# Reading a nanobody interface with a DsrE family protein

The target was a DsrE family protein from the Terrabacteria group. The site on it spanned helices, strands and loops, mixing charged side chains with small hydrophobic ones.

Target sequence: MAASEQSTLVVLTTGKEAFVRANAVLQMTLMVRKTGGMAVELLLLGPGVEILRSNQKNSAQFEQQLGELRRAGVRISVCEVSLANLGLTRDQMFDADVVKGGVEVGTRVGQGWNVLTF

Starting nanobody (VHH): EVQLLESGGGLVQPGGSLRLSCAASGFTFEVEYDSWVRQAPGKGPEWVSGINWKDGSTYYADSVKGRFTISRDNSKNTLYLQMNSLRAEDTAVYYCARQVRDPYYPYIRKYYRGQGTLVTVSS

Structure prediction before any mutation:
């Protein structure tokens, strides 16, 4: 018998304009996963999509943080509309599942997940 | 109904070894990631180790790296945790956890955790 795991969706909408906040949210997401023992997903939405850009000033730091999340089993997704609005293509970004952001949030709310938006 | 059933826990002396098993059944979605999570008395749960099912890559928390080995047997749908050089701080209930997705609707993901097996490391 298996019980549904308690689960959290972290929605990050903050990017370059507030790198201190973005860094803090990525670290919080990792700690929730590692020390909370719950399923965690990260959705990058709006300006938060810029964290995925692979050729920018802070790319090495974000690549490392995203890698830590992936190694701990955190699914990383990105809103397709937000990618289009920023003109970011797959060859310009770190790996993430391209999704419909509204569907992801709505589905998780409907499932009773904790949804935290930053 | 899906099941994750842990076994192999018990009492062991410091420096000893145990092998935990997690038998999975009833899953019809594709497995993406399996993991071990532990919860020590009076503490919150802690992710211990994970394995990516597509490529077989394994990952470990710093506290167990070099001492624990996660592995799987796809033919038996079983996840293992080999625990060597056990220490008192490894005492905890160990849970296996599974992340699955629908192969036709990949944004549909489900996360499951078993009932746990107790490991006690004590003189």
């Amino acid at each position: 018998m298996a019980a549904s795991e308690q689960s959290t969706l972290v929605v990050l909408t903050t990017g370059k304009e507030a790198f201190v906040r973005a860094n803090a949210v990525l670290q919080m997401t990792l700690m929730v996963r590692k020390t909370g023992g719950m399923a965690v997903e990260l959705l990058l939405l709006g300006p938060g999509v810029e964290i995925l850009r692979s050729n920018q000033k802070n790319s090495a730091q974000f690549e490392q943080q995203l890698g830590e999340l992936r190694r701990a089993g955190v699914r990383i997704s990105v809103c397709e509309v937000s990618l289009a609005n920023l003109g970011l293509t797959r060859d310009q970004m770190f790996d993430a599942d391209v999704v419909k952001g509204g569907v992801e949030v709505g589905t998780r709310v409907g499932q009773g997940w904790n949804v935290l938006t930053f | 109904e899906v099941q994750l059933l842990e076994s192999g826990g018990g009492l062991v002396q410091p420096g000893g070894s145990l092998r935990l098993s997690c038998a999975a059944s009833g899953f019809t979605f594709e497995v993406e990631y399996d993991s071990w999570v532990r919860q020590a008395p009076g503490k919150g749960p802690e992710w211990v180790s994970g394995i990516n099912w597509k490529d077989g890559s394994t990952y470990y928390a710093d506290s167990v790296k070099g001492r624990f080995t996660i592995s799987r047997d796809n033919s038996k749908n079983t996840l293992y945790l080999q625990m060597n050089s056990l220490r008192a701080e490894d005492t905890a209930v160990y849970y296996c956890a599974r992340q699955v997705r629908d192969p036709y609707y990949p944004y549909i993901r489900k996360y499951y955790r078993g009932q746990g097996t107790l490991v006690t490391v004590s003189s």

All structures and binding outcomes here came from computational prediction, and none was measured. Numbering is sequential along each chain and follows no antibody scheme. Mutations are always in the binder, and "the baseline" means the best design up to that point.

## 1. Y107N, K110H

With Y107N and K110H, the binder's predicted hold on the target tightened, and both were kept. In CDR3, Tyr107 had rested against target Val103. The smaller Asn107 lay against target Val99 and made a backbone hydrogen bond with target Arg75. Binder Ile108 and Arg113 picked up target Thr107 and Glu5, respectively, while binder Gln99 lost its bond to target Gly73. Position 110 had no lasting contact before or after, but the mutations were not separated here.

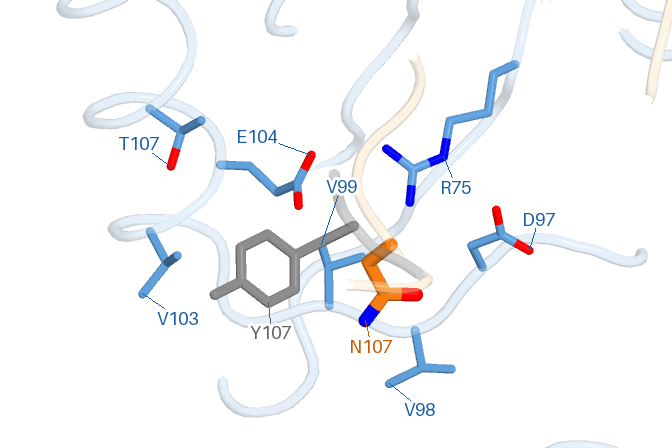
Y107N, with the old side chain gray, the new one orange and target residues, including Arg75, Val99 and Val103, blue. Dashes in these pictures mark polar contacts in a single prediction; the text counts only contacts that most of the models share.

## 2. Y59M, I108N, R109H

The Y59M, I108N, R109H variant was predicted to bind more tightly and became the baseline. In CDR2, flexible Met59 reached target Lys34, Arg71 and Ala72, where tyrosine had met only Arg71. In CDR3, Asn108 only grazed target Thr107. His109 gave up arginine's salt bridge to target Asp97, but hydrogen-bonded to target Arg75 where two positive charges had been close.

Binder Gln99 regained its bond to target Gly73, while framework Pro45 and Trp47 lost some packing. Less repulsion and a better fit at 59 were both plausible causes of the gain.

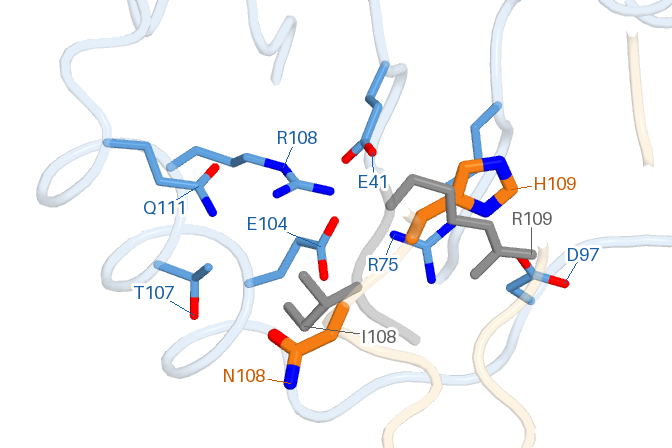
R109H and I108N near target Arg75, Asp97 and Thr107.

## 3. M59Y, Q99D, N107Y

Once M59Y, Q99D and N107Y were introduced, the binder was expected to bind far more loosely, and no reliable pose emerged. The mutations replaced Met59's packing, Gln99's bond to the target Gly73 backbone and Asn107's contact with target Val99. Any of these could have mattered, and design 2 stayed the baseline.

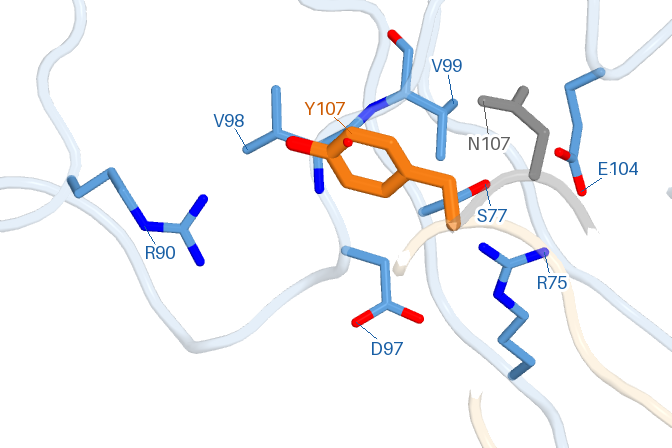
N107Y overlaid on the baseline pose, near target Arg75, Asp97 and Val99.

## 4. Y33W, M59Y

For Y33W with M59Y, predicted binding worsened sharply, leaving no trustworthy complex. In CDR1, Tyr33 had lain across target Arg71, Ala72 and Gly73, hydrogen-bonding to the backbone of the first two. Tryptophan is larger and lacks the hydroxyl, so it may have fitted poorly, though M59Y could have shared the blame.

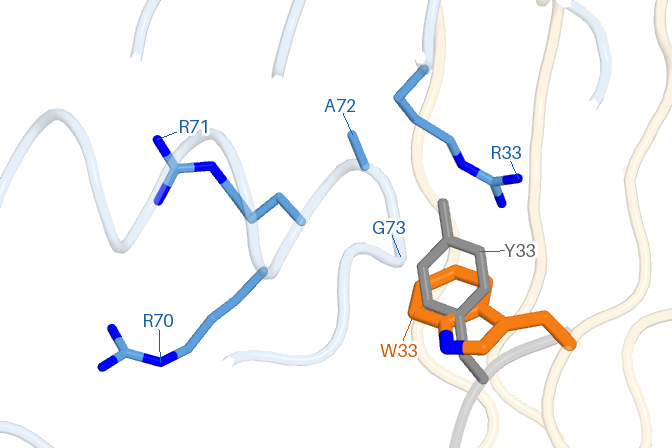
Y33W beside target Arg71, Ala72 and Gly73.

## 5. Y33S, M59K, N107I

Y33S, M59K and N107I brought a large loss in computed binding, and the binder's placement became uncertain. Serine was probably too short to stand in for Tyr33. Lys59 would have put a positive charge near target Lys34 and Arg71, and Ile107 replaced a polar amide with a branched hydrocarbon.

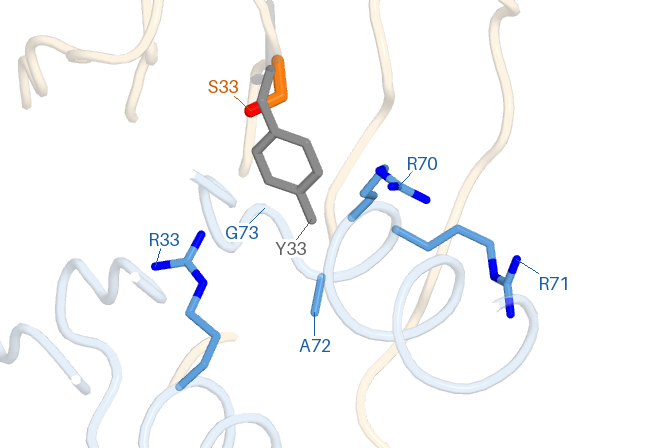
Y33S overlaid on the baseline pose, beside target Arg71, Ala72 and Gly73.

## 6. S35V, K54N, N107W

With S35V, K54N and N107W, the modelled hold loosened greatly, and no dependable pose remained. Ser35 in CDR1 had only brushed target Arg33, whereas Lys54 in CDR2 had formed a salt bridge with target Asp95. Losing that pair or crowding target Val99 with an indole could each have contributed.

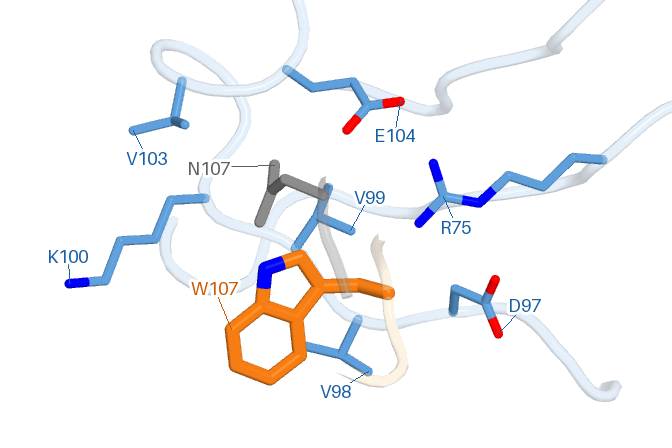
N107W overlaid on the baseline pose, near target Val99, Lys100 and Val103.

## 7. K54N

Taken alone, K54N was predicted to bind less tightly than the baseline. The shorter, neutral asparagine lost the bridge to target Asp95 and found no stable partner. Binder Met59 also left target Lys34, while binder Arg113 gained target Met38. The charge pair appeared useful, but its removal alone did not reproduce design 6's larger drop.

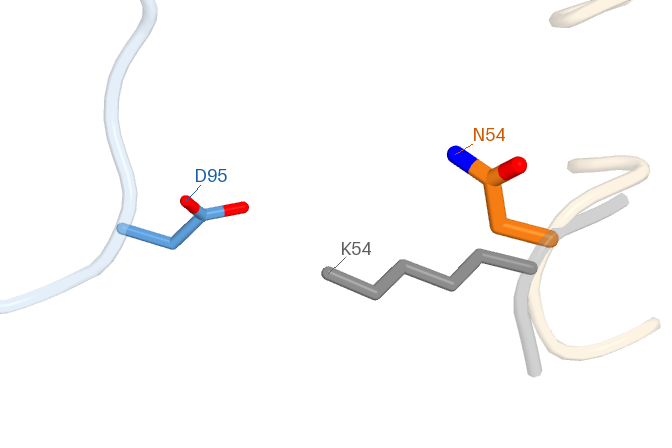
K54N beside target Asp95.

## 8. Y33E, M59Y, H109R

Once Y33E, M59Y and H109R went in, predicted binding was far looser, with no credible docking. Glutamate removed the Tyr33 ring and normally cannot donate hydrogen bonds to backbone carbonyls. Arg109 may also have restored the repulsion with target Arg75.

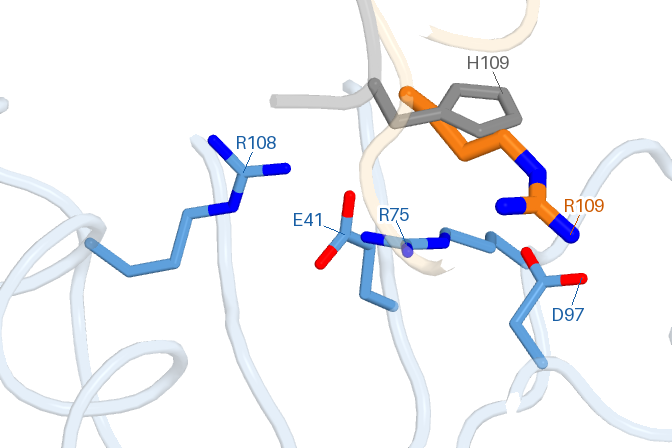
H109R overlaid on the baseline pose, near target Arg75 and Asp97.

## 9. R101H, N107Q

For R101H with N107Q, computed binding worsened greatly, and the pose was unresolved. Arg101 in CDR3 had formed a salt bridge with target Asp97, which a shorter, mostly neutral histidine would struggle to keep. Gln107 retained the amide but lengthened the side chain beside target Val99. Neither effect was isolated.

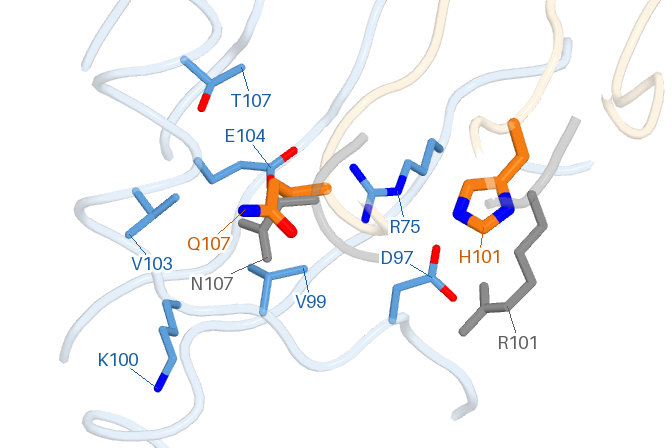
N107Q and R101H near target Asp97, Val99 and Glu104.

## 10. N107Y

N107Y by itself caused a large loss in predicted binding, with no reliable pose. The space Asn107 occupied beside target Val99 apparently suited a compact side chain. Tyrosine had been accommodated in the starting design, so the penalty may have depended on the surrounding mutations. This change could have been enough to explain design 3.

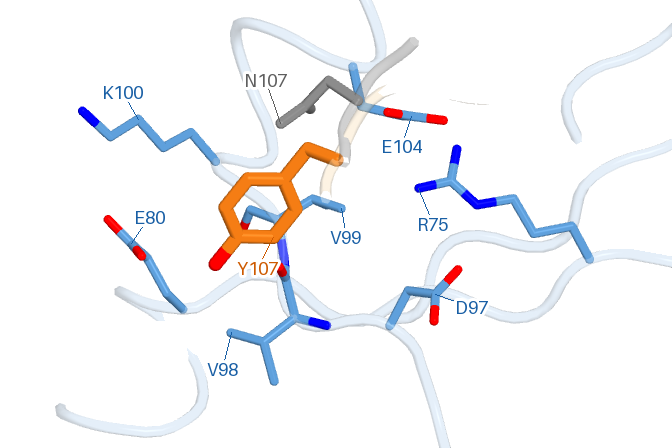
N107Y overlaid on the baseline pose, near target Val99, Lys100 and Glu104.

## 11. S57G

With S57G, the predicted hold loosened, leaving design 2 as the baseline. Ser57 in CDR2 had rested against target Arg71, and glycine kept no such contact. Binder Tyr111 also lost its packing against target Glu41. Extra loop flexibility may have added to the cost.

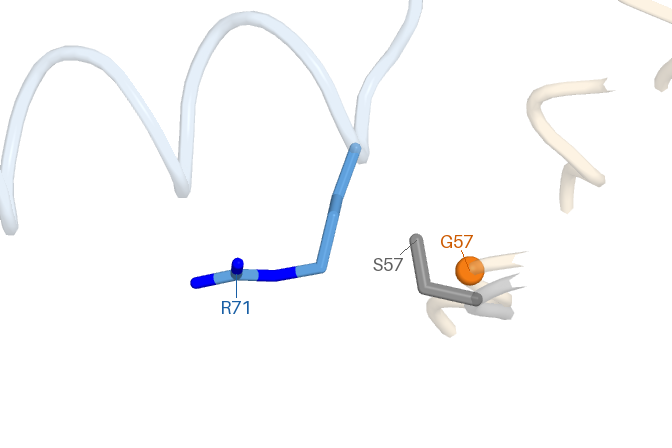
S57G beside target Arg71.

## 12. H109Y

Taken alone, H109Y was expected to bind more tightly, and it was carried forward. Tyr109 gave up histidine's hydrogen bond to target Arg75 but still lay against that residue, and added a backbone hydrogen bond with target Arg108. Binder Tyr33 gained a bond to the target Gly73 backbone, while binder Met59 lost target Lys34. A broad, uncharged ring plausibly suited the neighboring arginine better than a smaller ring or another positive charge.

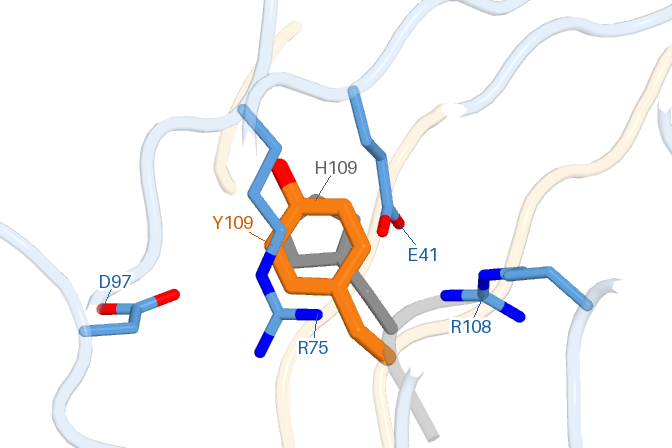
H109Y near target Arg75, Asp97 and Arg108.

## 13. Q99Y, N107Y

Once Q99Y and N107Y were added, modelled binding was far looser, and the binder could not be placed reliably. In the new baseline, Asn107 had nestled against target Val99, Lys100 and Val103, hydrogen-bonding to the Lys100 backbone and to Glu104. Tyrosine probably disrupted that arrangement, echoing design 10, so the cost of replacing Gln99 stayed unclear.

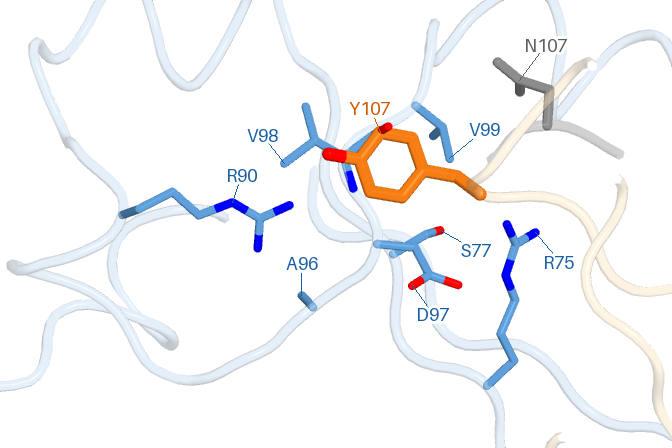
N107Y overlaid on the baseline pose, near target Arg75, Asp97 and Val99.

## 14. M59Y, Q99T, Y104K

For M59Y, Q99T and Y104K, predicted binding fell steeply, with no convincing complex. Met59 had covered target Arg71 and Ala72, and threonine may have been too short to replace Gln99's bond to target Gly73. Tyr104 had no persistent target contact, though it could have supported the shape of CDR3.

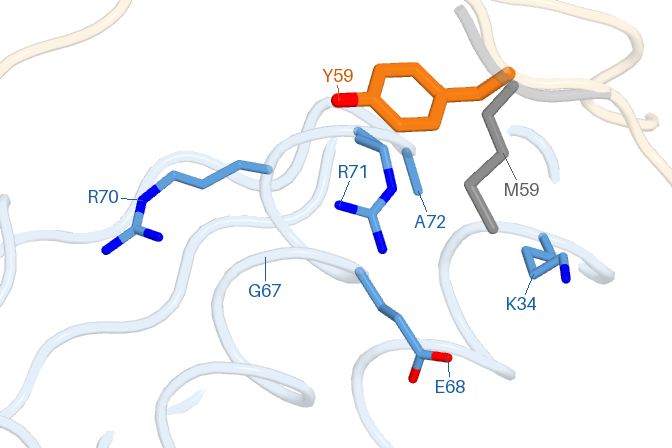
M59Y overlaid on the baseline pose, near target Lys34, Arg71 and Ala72.

## 15. N52Y, Q99T

N52Y and Q99T produced a large loss in computed binding and left the pose in doubt. Asn52 in CDR2 had only skimmed target Arg70, so a ring there might have crowded the interface. Threonine again put the bond from binder position 99 to target Gly73 at risk.

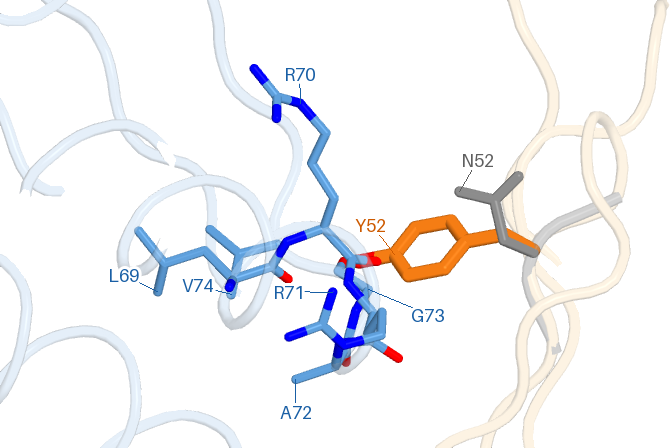
N52Y overlaid on the baseline pose, near target Arg70 and Arg71.

## 16. Q99D, R101N, Y111R

With Q99D, R101N and Y111R, the predicted hold weakened drastically, and no dependable pose emerged. These CDR3 mutations removed the amide bonded to target Gly73, the charge paired with target Asp97, and the ring seated against target Ala39, Glu41 and Trp113. Their shares could not be separated.

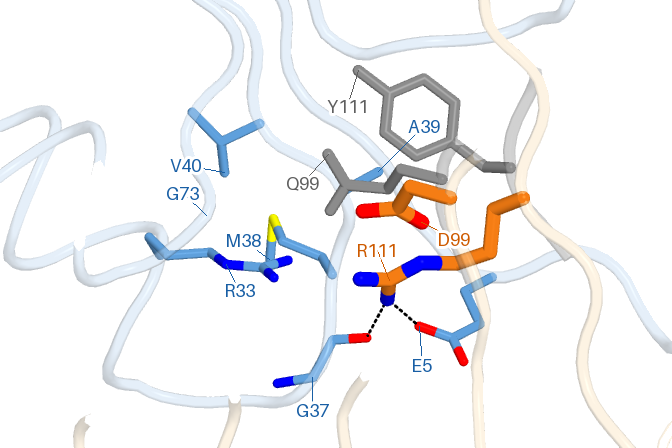
Y111R and Q99D near target Ala39, Val40 and Gly73.

## 17. Y111A

Taken alone, Y111A was predicted to bind far less tightly, with no settled placement. Tyr111 had both covered target Ala39, Glu41 and Trp113 and hydrogen-bonded to Glu41. A methyl group offers neither that surface nor a hydroxyl, which suggested that Tyr111 was an anchor.

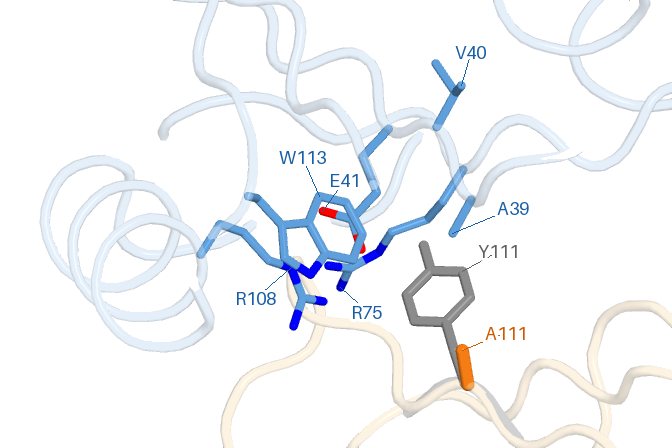
Y111A overlaid on the baseline pose, near target Ala39, Glu41 and Trp113.

## 18. Y33Q, M59Y

Once Y33Q and M59Y were introduced, computed binding was far looser, and the pose shifted. Gln33 kept only the bond to the target Arg71 backbone, losing the ring's packing, and Tyr59 touched target Arg71 but not Ala72.

Binder Asn107 lost its bond to target Lys100 and its contact with Val103, and took over from binder Pro106 in making a backbone bond with target Arg75. Binder Tyr109 gained a bond to target Asp97, but the new contacts evidently did not compensate.

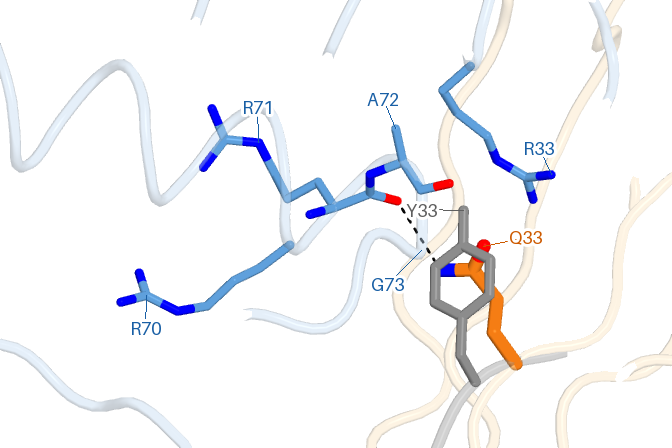
Y33Q beside target Arg71, Ala72 and Gly73.

## The best design and what this target wanted

Design 12 was best overall, with far better predicted binding than the start. It carried Y59M, Y107N, I108N, R109Y and K110H.

Final sequence: EVQLLESGGGLVQPGGSLRLSCAASGFTFEVEYDSWVRQAPGKGPEWVSGINWKDGSTMYADSVKGRFTISRDNSKNTLYLQMNSLRAEDTAVYYCARQVRDPYYPNNYHYYRGQGTLVTVSS

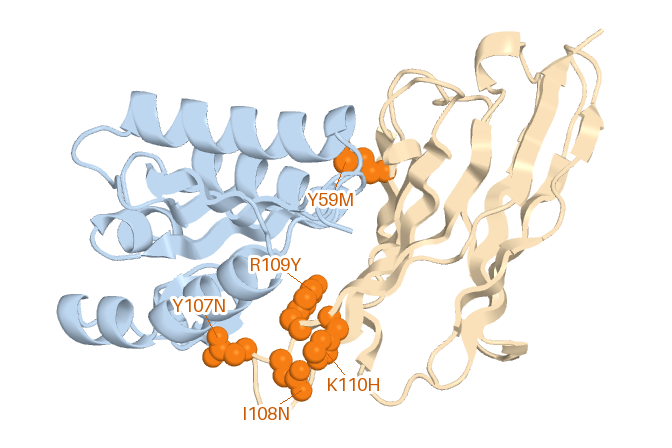
The final complex, with the target pale blue, the binder pale orange and side chains that differ from the start as orange spheres.

The predictions most clearly favored three CDR3 side chains: compact, polar Asn107 near target Val99 and Glu104, aromatic Tyr109 against target Arg75, and Tyr111 at target Glu41 and Trp113. Single mutations also supported Ser57 beside target Arg71 and a positive Lys54, although its bridge to target Asp95 was not among the final contacts.

Support for binder Tyr33, Met59 and Gln99 along target Arg71 to Gly73, and for binder Arg101 opposite target Asp97, came only from contacts and combined mutations. Framework Trp47 and Arg113 engaged target Lys34 and Glu5, respectively, but were never varied.

The predictions argued against a bulky ring at binder position 107, truncation at 111 and glycine at 57. More tentatively, they disfavored placing positive charge beside target Arg75 or replacing the side chains that hydrogen-bonded to the target's exposed backbone.